The starting design was a 66-residue minibinder set against a Rieske domain-containing protein from Roseobacteraceae.

Target sequence: MFRVESQPAIAIYRVEDEFFATAATCTHMESCLTEGYLDDDVVECALHAATFCVRNGKAMSLPATVSLRTFDVQVKDGEVLLELPEDVEAPT

Starting binder: PPPISIPEEALPQETPEETVARIRRHFGNAKEPELLAAARRFLARDLKKNPDNPVVKRAVAEFAAQ

Predicted complex (target, then binder):
């Protein structure tokens, strides 16, 4: 898992040869998902054990009920390309 | 805005040993019961996937003793 210091911050996940991106902050509490545990395509938040599917951002278990925002990722020539929407501020 | 480019090497498929190292980095000095419980949960899952790994076994034992 890799944290991008955009505003809002974005987490990038690797699932075998696929890559996915969500908002890095758990919607249940102020916790960075990149400090959690990625098991297959499910990330678990450290603080409250909330789980999310990294493919689509959907909350998968209580206490989480609000889905994560997702972002487009492409793989090209050994690079992971995170596409930033206009409302996301890039890292300085 | 232009895309952010990250080398694939920055997103490796973690070995069980690398997972232990990351958990120690994030939780090794944690004093809060919730953070210690999180570290124990994550190491238990890593041990379940890698039951004979000596690095994982040791890490499970170390966090259990706290």
């Amino acid at each position: 898992m890799f944290r991008v210091e955009s505003q809002p911050a974005i987490a990038i996940y690797r699932v075998e040869d696929e890559f996915f991106a969500t908002a890095a902050t758990c919607t249940h509490m102020e916790s960075c998902l990149t400090e959690g545990y990625l098991d297959d395509d499910v990330v678990e938040c450290a603080l409250h054990a909330a789980t999310f599917c990294v493919r689509n951002g959907k909350a998968m278990s209580l206490p989480a009920t609000v889905s994560l925002r997702t972002f487009d990722v492409q793989v090209k020539d050994g690079e992971v390309l995170l596409e930033l929407p206009e409302d996301v501020e890039a890292p300085t | 805005p232009p895309p952010i480019s990250i080398p694939e090497e920055a997103l490796p498929q973690e070995t069980p040993e690398e997972t232990v190292a990351r958990i120690r980095r994030h939780f090794g000095n944690a004093k809060e019961p919730e953070l210690l419980a999180a570290a124990r949960r994550f190491l238990a899952r890593d041990l379940k996937k890698n039951p004979d790994n000596p690095v994982v076994k040791r890490a499970v034992a170390e966090f259990a003793a706290q």

The binder sat across two patches. Its N-terminal strand paired with the target's strand at Val80 and Leu82, and the following loop lay against the target's Phe2, Ile12 and Phe19. Its first two helices covered a more acidic surface, running from the target's Glu35 to Leu47. All structures and outcomes described here are computational predictions, untested by experiment.

## Trial 1: Position 6

Binder Ile6, which rested on target Phe2, was changed to Leu. Carrying this change, the binder was essentially unchanged in predicted binding. Leucine kept that contact and the backbone hydrogen bond to target Val80, so either aliphatic shape apparently fitted. The starting sequence remained the working design.

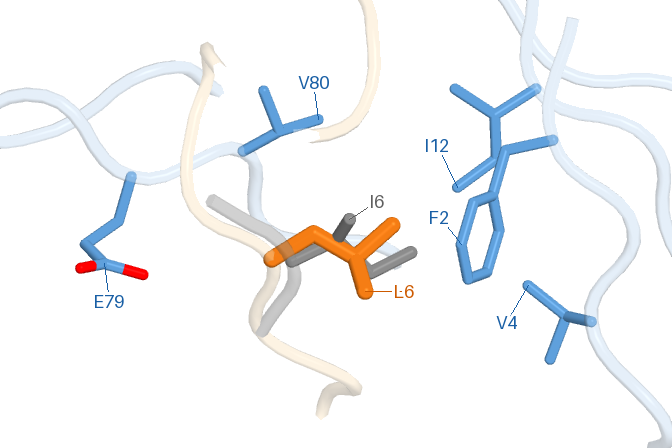
Ile6 to Leu near target Phe2 and Val80, with the old side chain gray, the new one orange and target residues blue. Each close-up shows one of several predicted models, with close polar atoms joined by dashes; some don't hold up in repeat predictions, and the text doesn't count them.

## Trial 2: Positions 9 and 42

The binder's changes were Glu9 to Ala and Phe42 to Asn. Glu9 had only grazed target Gly78, whereas Phe42 had covered target Gly36, Tyr37, Glu44 and Ala46. The binder bearing both was predicted to underperform the working design and was dropped. It could not be placed reliably on the target. Losing the broad aromatic contact seemed the likelier cause, though neither change was isolated.

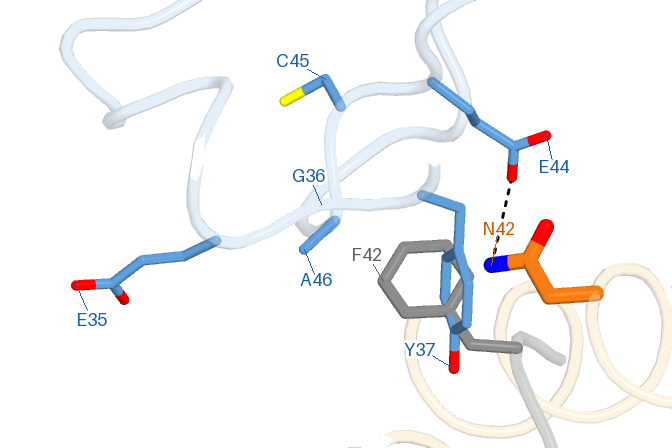
Phe42 to Asn, with target Gly36, Tyr37, Glu44 and Ala46.

## Trial 3: Positions 27 and 34

Binder Phe27, which touched target Ala46, went to Val, and binder Glu34, at the fringe of target Ala46 and Leu47, went to Gly. In the modelled complex the pair reduced affinity and was discarded. Valine made no lasting contact, glycine stayed peripheral, and the binder's Arg41 and Phe42 lost some of their contacts, suggesting that the helices sat less snugly.

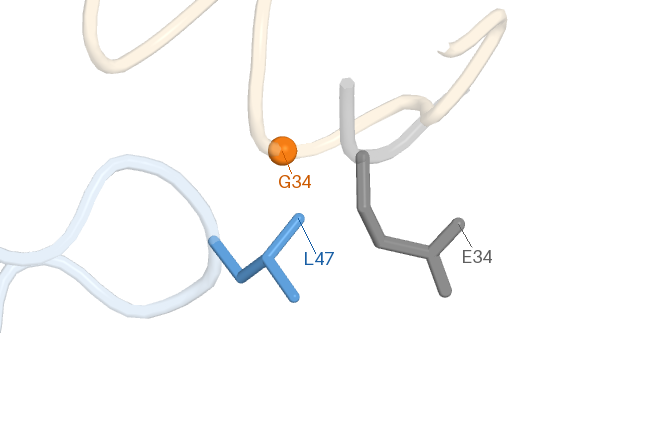
Glu34 to Gly beside target Leu47.

## Trial 4: Positions 8 and 45

This trial combined binder Glu8 to Ala with Arg45 to Tyr. Glu8 had lain against target Phe19 and Gly78, while Arg45 had touched target Tyr37 and formed salt bridges with Asp39 and Glu44. Computed binding was about the same, and the working design stood. Alanine kept only the backbone hydrogen bond to target Gly78. Tyrosine lay against target Tyr37 and Glu44, hydrogen-bonding to the latter. Both changes could have been neutral, or they could have cancelled.

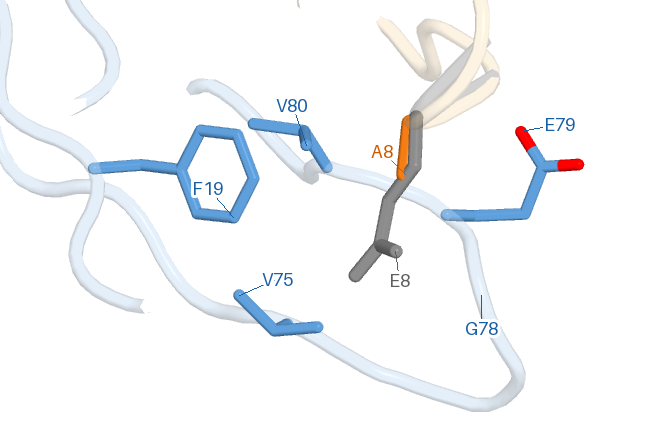
Glu8 to Ala near target Phe19 and Gly78.

## Trial 5: Positions 8 and 22

Binder Glu8, on target Phe19 and Gly78, was shortened to Asp, and binder Arg22, hydrogen-bonded to the backbone of target Gly36, went to Ser. The variant performed like the working design in the predictions and was not adopted. Aspartate scarcely reached target Gly78 and serine held no contact. New packing of the binder's strand against target Glu79 and Val80 may have compensated.

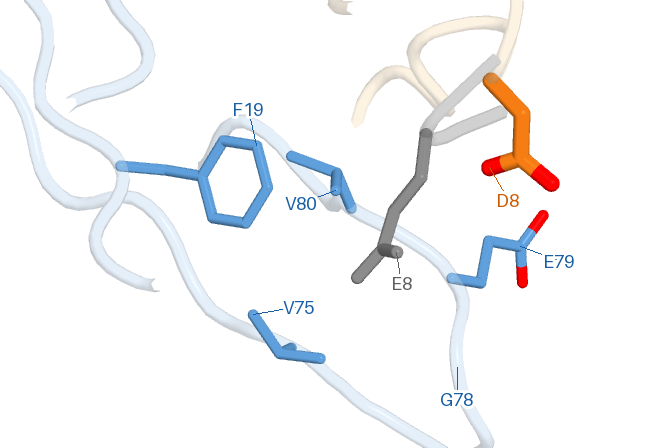
Glu8 to Asp near target Phe19, Val75 and Gly78.

## Trial 6: Positions 6 and 11

Binder Ile6 went to Ala and Leu11 to Ile. Both had touched target Phe2, with Leu11 also reaching target Met1, Ile12, Arg14, Phe19 and Val80. The pair was computed to be roughly neutral for affinity and was left behind. Alanine lost target Phe2 but preserved the strand pairing, and isoleucine retained most of the hydrophobic contacts, which apparently sufficed.

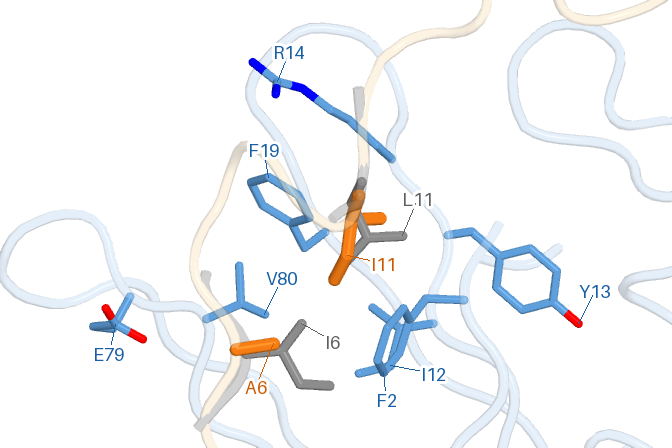
Leu11 to Ile and Ile6 to Ala, with target Phe2, Ile12, Phe19 and Val80.

## Trial 7: Position 45

Binder Arg45 to Tyr came alone, replacing the side chain that met target Tyr37, Asp39 and Glu44. Carrying it, the binder improved in predicted binding and became the working design. Tyrosine again lay against target Tyr37 and Glu44 and hydrogen-bonded to Glu44. A rigid ring with a polar tip probably served better than flexible, solvent-exposed salt bridges. The result also implied that Glu8 to Ala had cancelled this gain in trial 4.

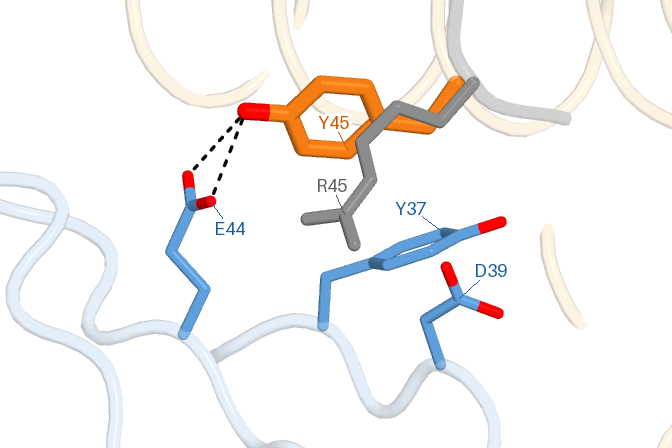
Arg45 to Tyr among target Tyr37, Asp39 and Glu44.

## Trial 8: Positions 35 and 49

Binder Leu35, against target Leu47, went to Gln, and binder Lys49, salt-bridged to target Asp39, went to Glu. In the model this binder underperformed the working design and was set aside. Neither new residue held a contact. The lost hydrophobic packing, the acid placed near another acid, or both could have been responsible.

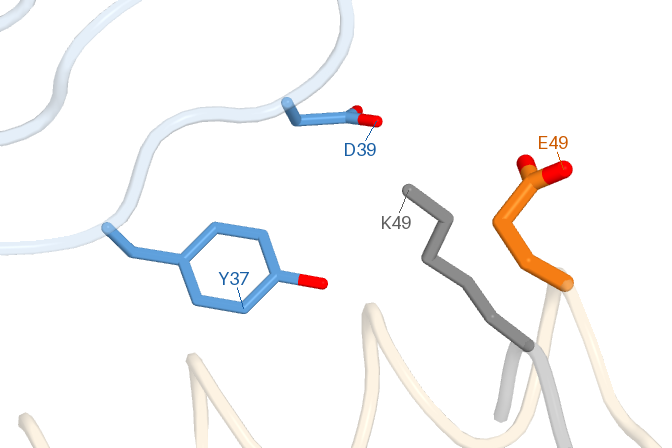
Lys49 to Glu near target Tyr37 and Asp39.

## Trial 9: Positions 34 and 46

Binder Glu34 went to Arg and Asp46 to Glu; they had merely brushed target Leu47 and Tyr37, respectively. The pair enhanced predicted affinity, and both were carried forward. Arginine formed a salt bridge with target Glu30, and glutamate hydrogen-bonded to target Tyr37. Longer side chains seemed to bring complementary partners within reach, though their contributions could not be separated.

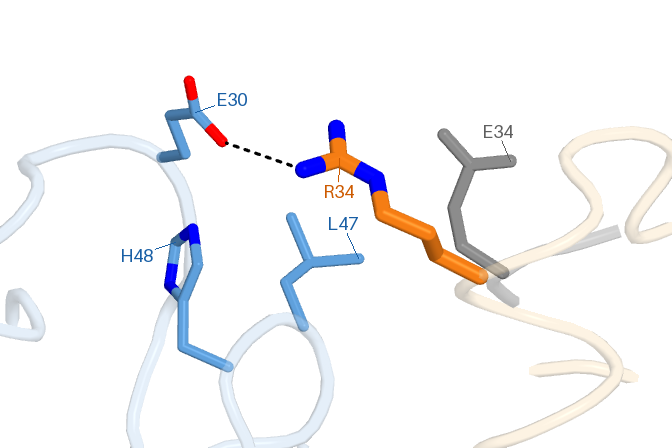
Glu34 to Arg with target Glu30, Leu47 and His48.

## Trial 10: Positions 4, 11 and 26

The binder took Ile4 to Val, Leu11 to Val and His26 to Asn. Ile4 had touched target Leu82, Leu84 and Pro91, Leu11 the patch around target Phe2 and Phe19, and His26 target Glu35. The binder bearing all three was predicted to outperform the working design and replaced it. Binder Val4 added a contact with the target's own Val4, Val11 exchanged target Met1 for packing against Tyr13 and Arg14, and Asn26 stayed on target Glu35. Smaller residues may have allowed closer seating, but no single change could be credited.

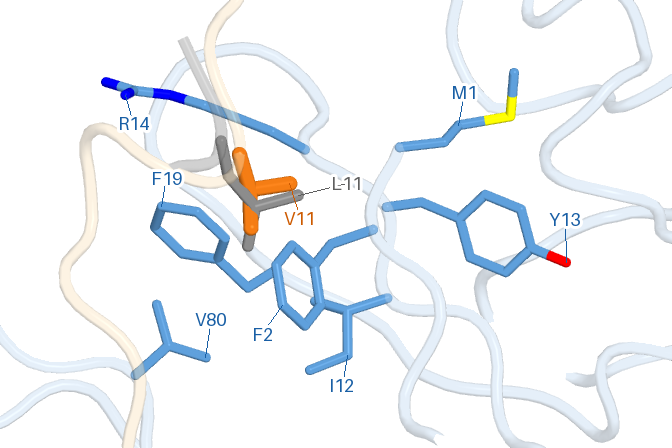
Leu11 to Val amid target Phe2, Ile12, Tyr13, Arg14 and Phe19.

## Trial 11: Positions 8 and 11

Binder Glu8, now on target Phe19, Val75 and Gly78, went to Asn, and binder Val11, seated among target Phe2, Ile12 and Phe19, went to Tyr. The pair lowered modelled affinity and was rejected. Asparagine lost contact, while tyrosine left target Phe2 and Ile12 for Glu79 and Val80. The ring was perhaps too large for a site that had accepted Leu, Ile and Val.

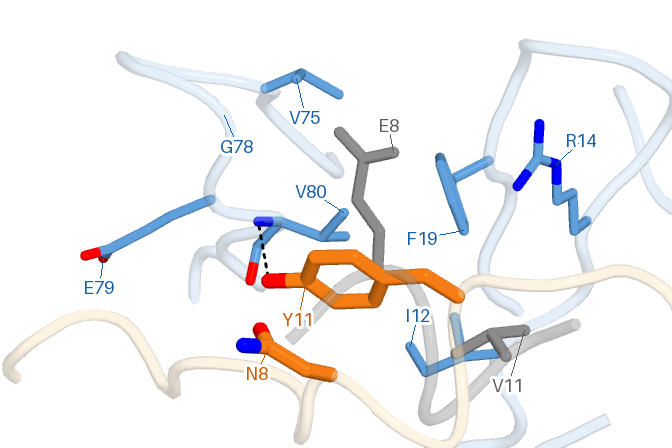
Val11 to Tyr and Glu8 to Asn, with target Arg14, Phe19, Gly78 and Val80.

## Trial 12: Positions 7, 8 and 42

The binder's changes were Pro7 to Lys, Glu8 to Lys and Phe42 to Arg. Pro7 had skimmed target Gly78 and Glu79, Glu8 had lain by target Phe19, and Phe42 had spanned target Gly36, Tyr37, Glu44 and Ala46. Carrying these, the binder was severely impaired in predicted binding, and none was kept. Lys8 preserved the old contacts, while Lys7 formed a salt bridge with target Glu79, as Arg42 did with target Asp39 and Glu44. However, packing was lost at target Gly36, Ala46 and Leu47, and charge pairing apparently could not replace it.

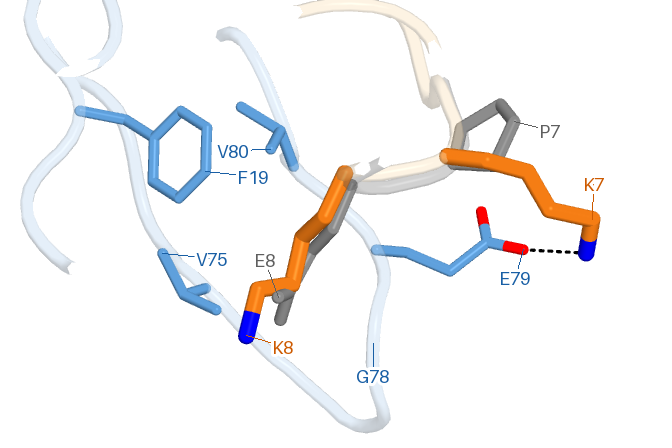
Glu8 to Lys and Pro7 to Lys near target Phe19, Gly78 and Glu79.

## Trial 13: Position 22

Binder Arg22, hydrogen-bonded to the backbone of target Gly36, went to Trp. This binder fell short of the working design in computed binding and was dropped. Tryptophan gave up the bond and leaned on target Glu35. Since serine had also lost that bond in trial 5 without net cost, the ring's bulk was the more plausible problem.

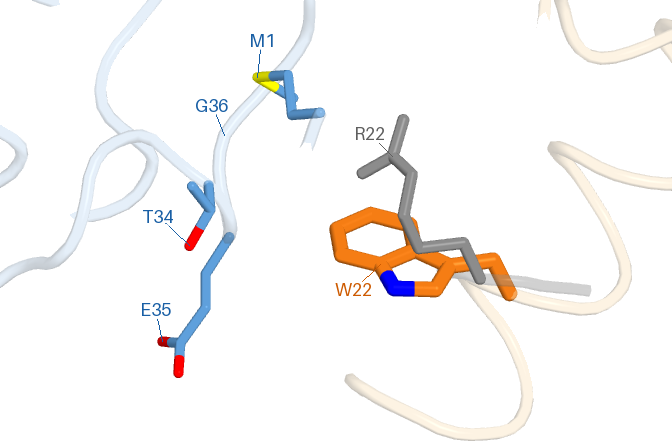
Arg22 to Trp beside target Glu35 and Gly36.

## Trial 14: Positions 10 and 41

Binder Ala10, on target Phe2, went to Tyr. With it came binder Arg41 to Met, at a position salt-bridged to target Glu44 and hydrogen-bonded to the backbone of target Ala46. The pair was predicted to reduce affinity and was not retained. Tyrosine still touched target Phe2, but methionine hardly reached Glu44. Losing arginine's polar contacts was the likelier cause, although tyrosine could have contributed.

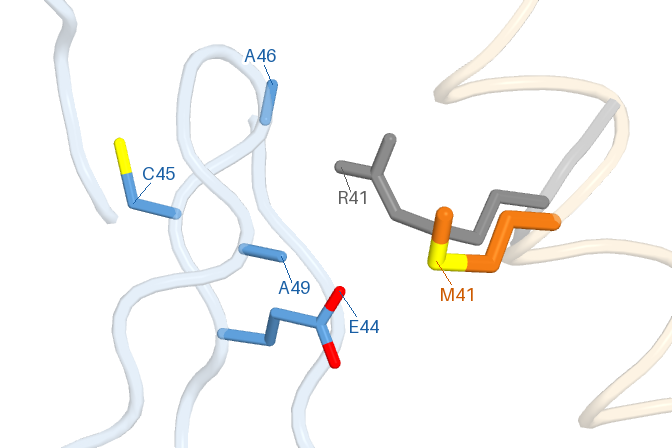
Arg41 to Met with target Glu44, Cys45 and Ala46.

## Trial 15: Positions 6 and 19

Binder Ile6, against target Phe2 and paired with Val80, went to Gln, and binder Thr19, by now only lightly touching target Tyr37, went to Ile. Predicted binding was greatly impaired, and the working design stood. No reliable bound arrangement emerged, so contacts could not explain the loss. Since position 6 had tolerated Leu and Ala, a polar amide on a hydrophobic patch was one suspect.

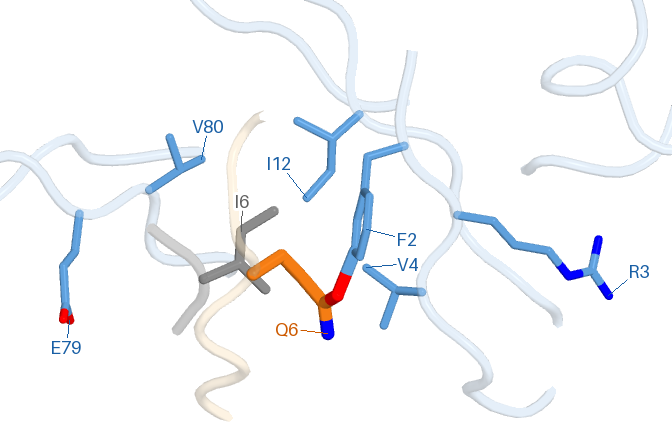
Ile6 to Gln near target Phe2, Val4, Ile12 and Val80.

## Trial 16: Positions 10 and 13

Binder Ala10, on target Phe2, went to Leu, and binder Gln13, hydrogen-bonded to the backbone of target Glu16, went to Pro. The binder bearing both outperformed the working design in the model and was adopted. Leucine stayed on target Phe2, and proline rested against target Arg14, which gained a salt bridge with binder Glu8. More hydrophobic coverage and a stiffer loop may both have helped.

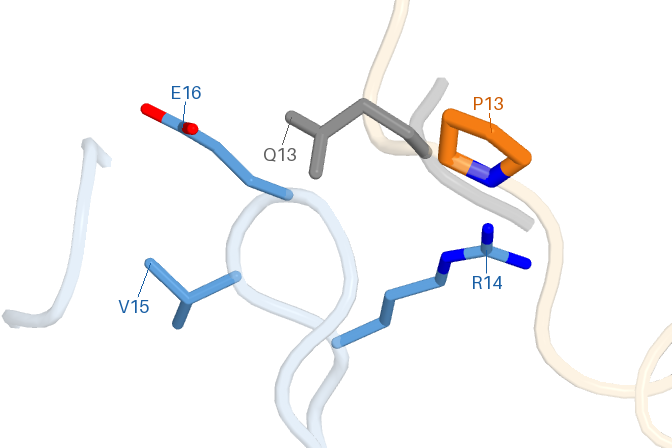
Gln13 to Pro beside target Arg14, Val15 and Glu16.

## The resulting design

The best design was that of trial 16, with far better predicted binding than the start. It carried Ile4 to Val, Ala10 to Leu, Leu11 to Val, Gln13 to Pro, His26 to Asn, Glu34 to Arg, Arg45 to Tyr and Asp46 to Glu.

Final binder: PPPVSIPEELVPPETPEETVARIRRNFGNAKEPRLLAAARRFLAYELKKNPDNPVVKRAVAEFAAQ

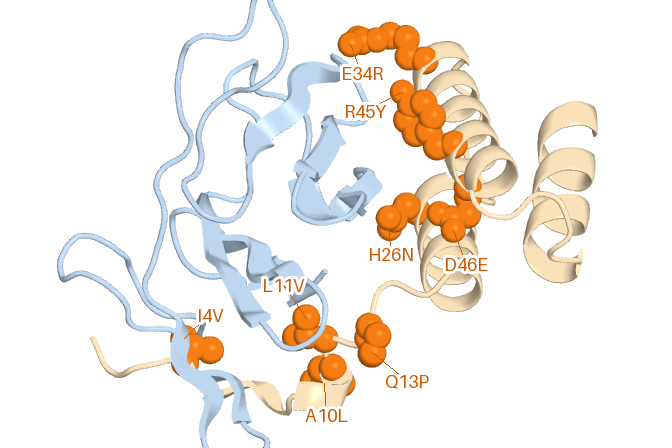
The whole final complex, with the target pale blue, the binder pale orange and side chains that differ from the start as orange spheres.

On the strand side, the predictions favored backbone pairing with target Val80 and Leu82, supported by aliphatic side chains: binder Val4 by target Leu82 and Leu84, and binder Ile6, Leu10 and Val11 around target Phe2. Binder Glu8 and Pro13 complemented target Arg14.

On the helical side, they favored aromatic rings at binder positions 42 and 45 over target Tyr37 and Glu44. Around these lay polar partners: binder Arg41 for target Glu44, binder Glu46 for target Tyr37, and binder Lys49 for target Asp39. Binder Arg34 ended against target Leu47, so its earlier salt bridge looked less dependable.

The predictions disfavored tryptophan at binder position 22. Less certainly, because the changes came in combinations, they also argued against a large ring at 11, polar replacements at 6, 35 or 42, and loss of the positive charge at 41 or 49. Salt bridges appeared most useful where they left the hydrophobic packing intact.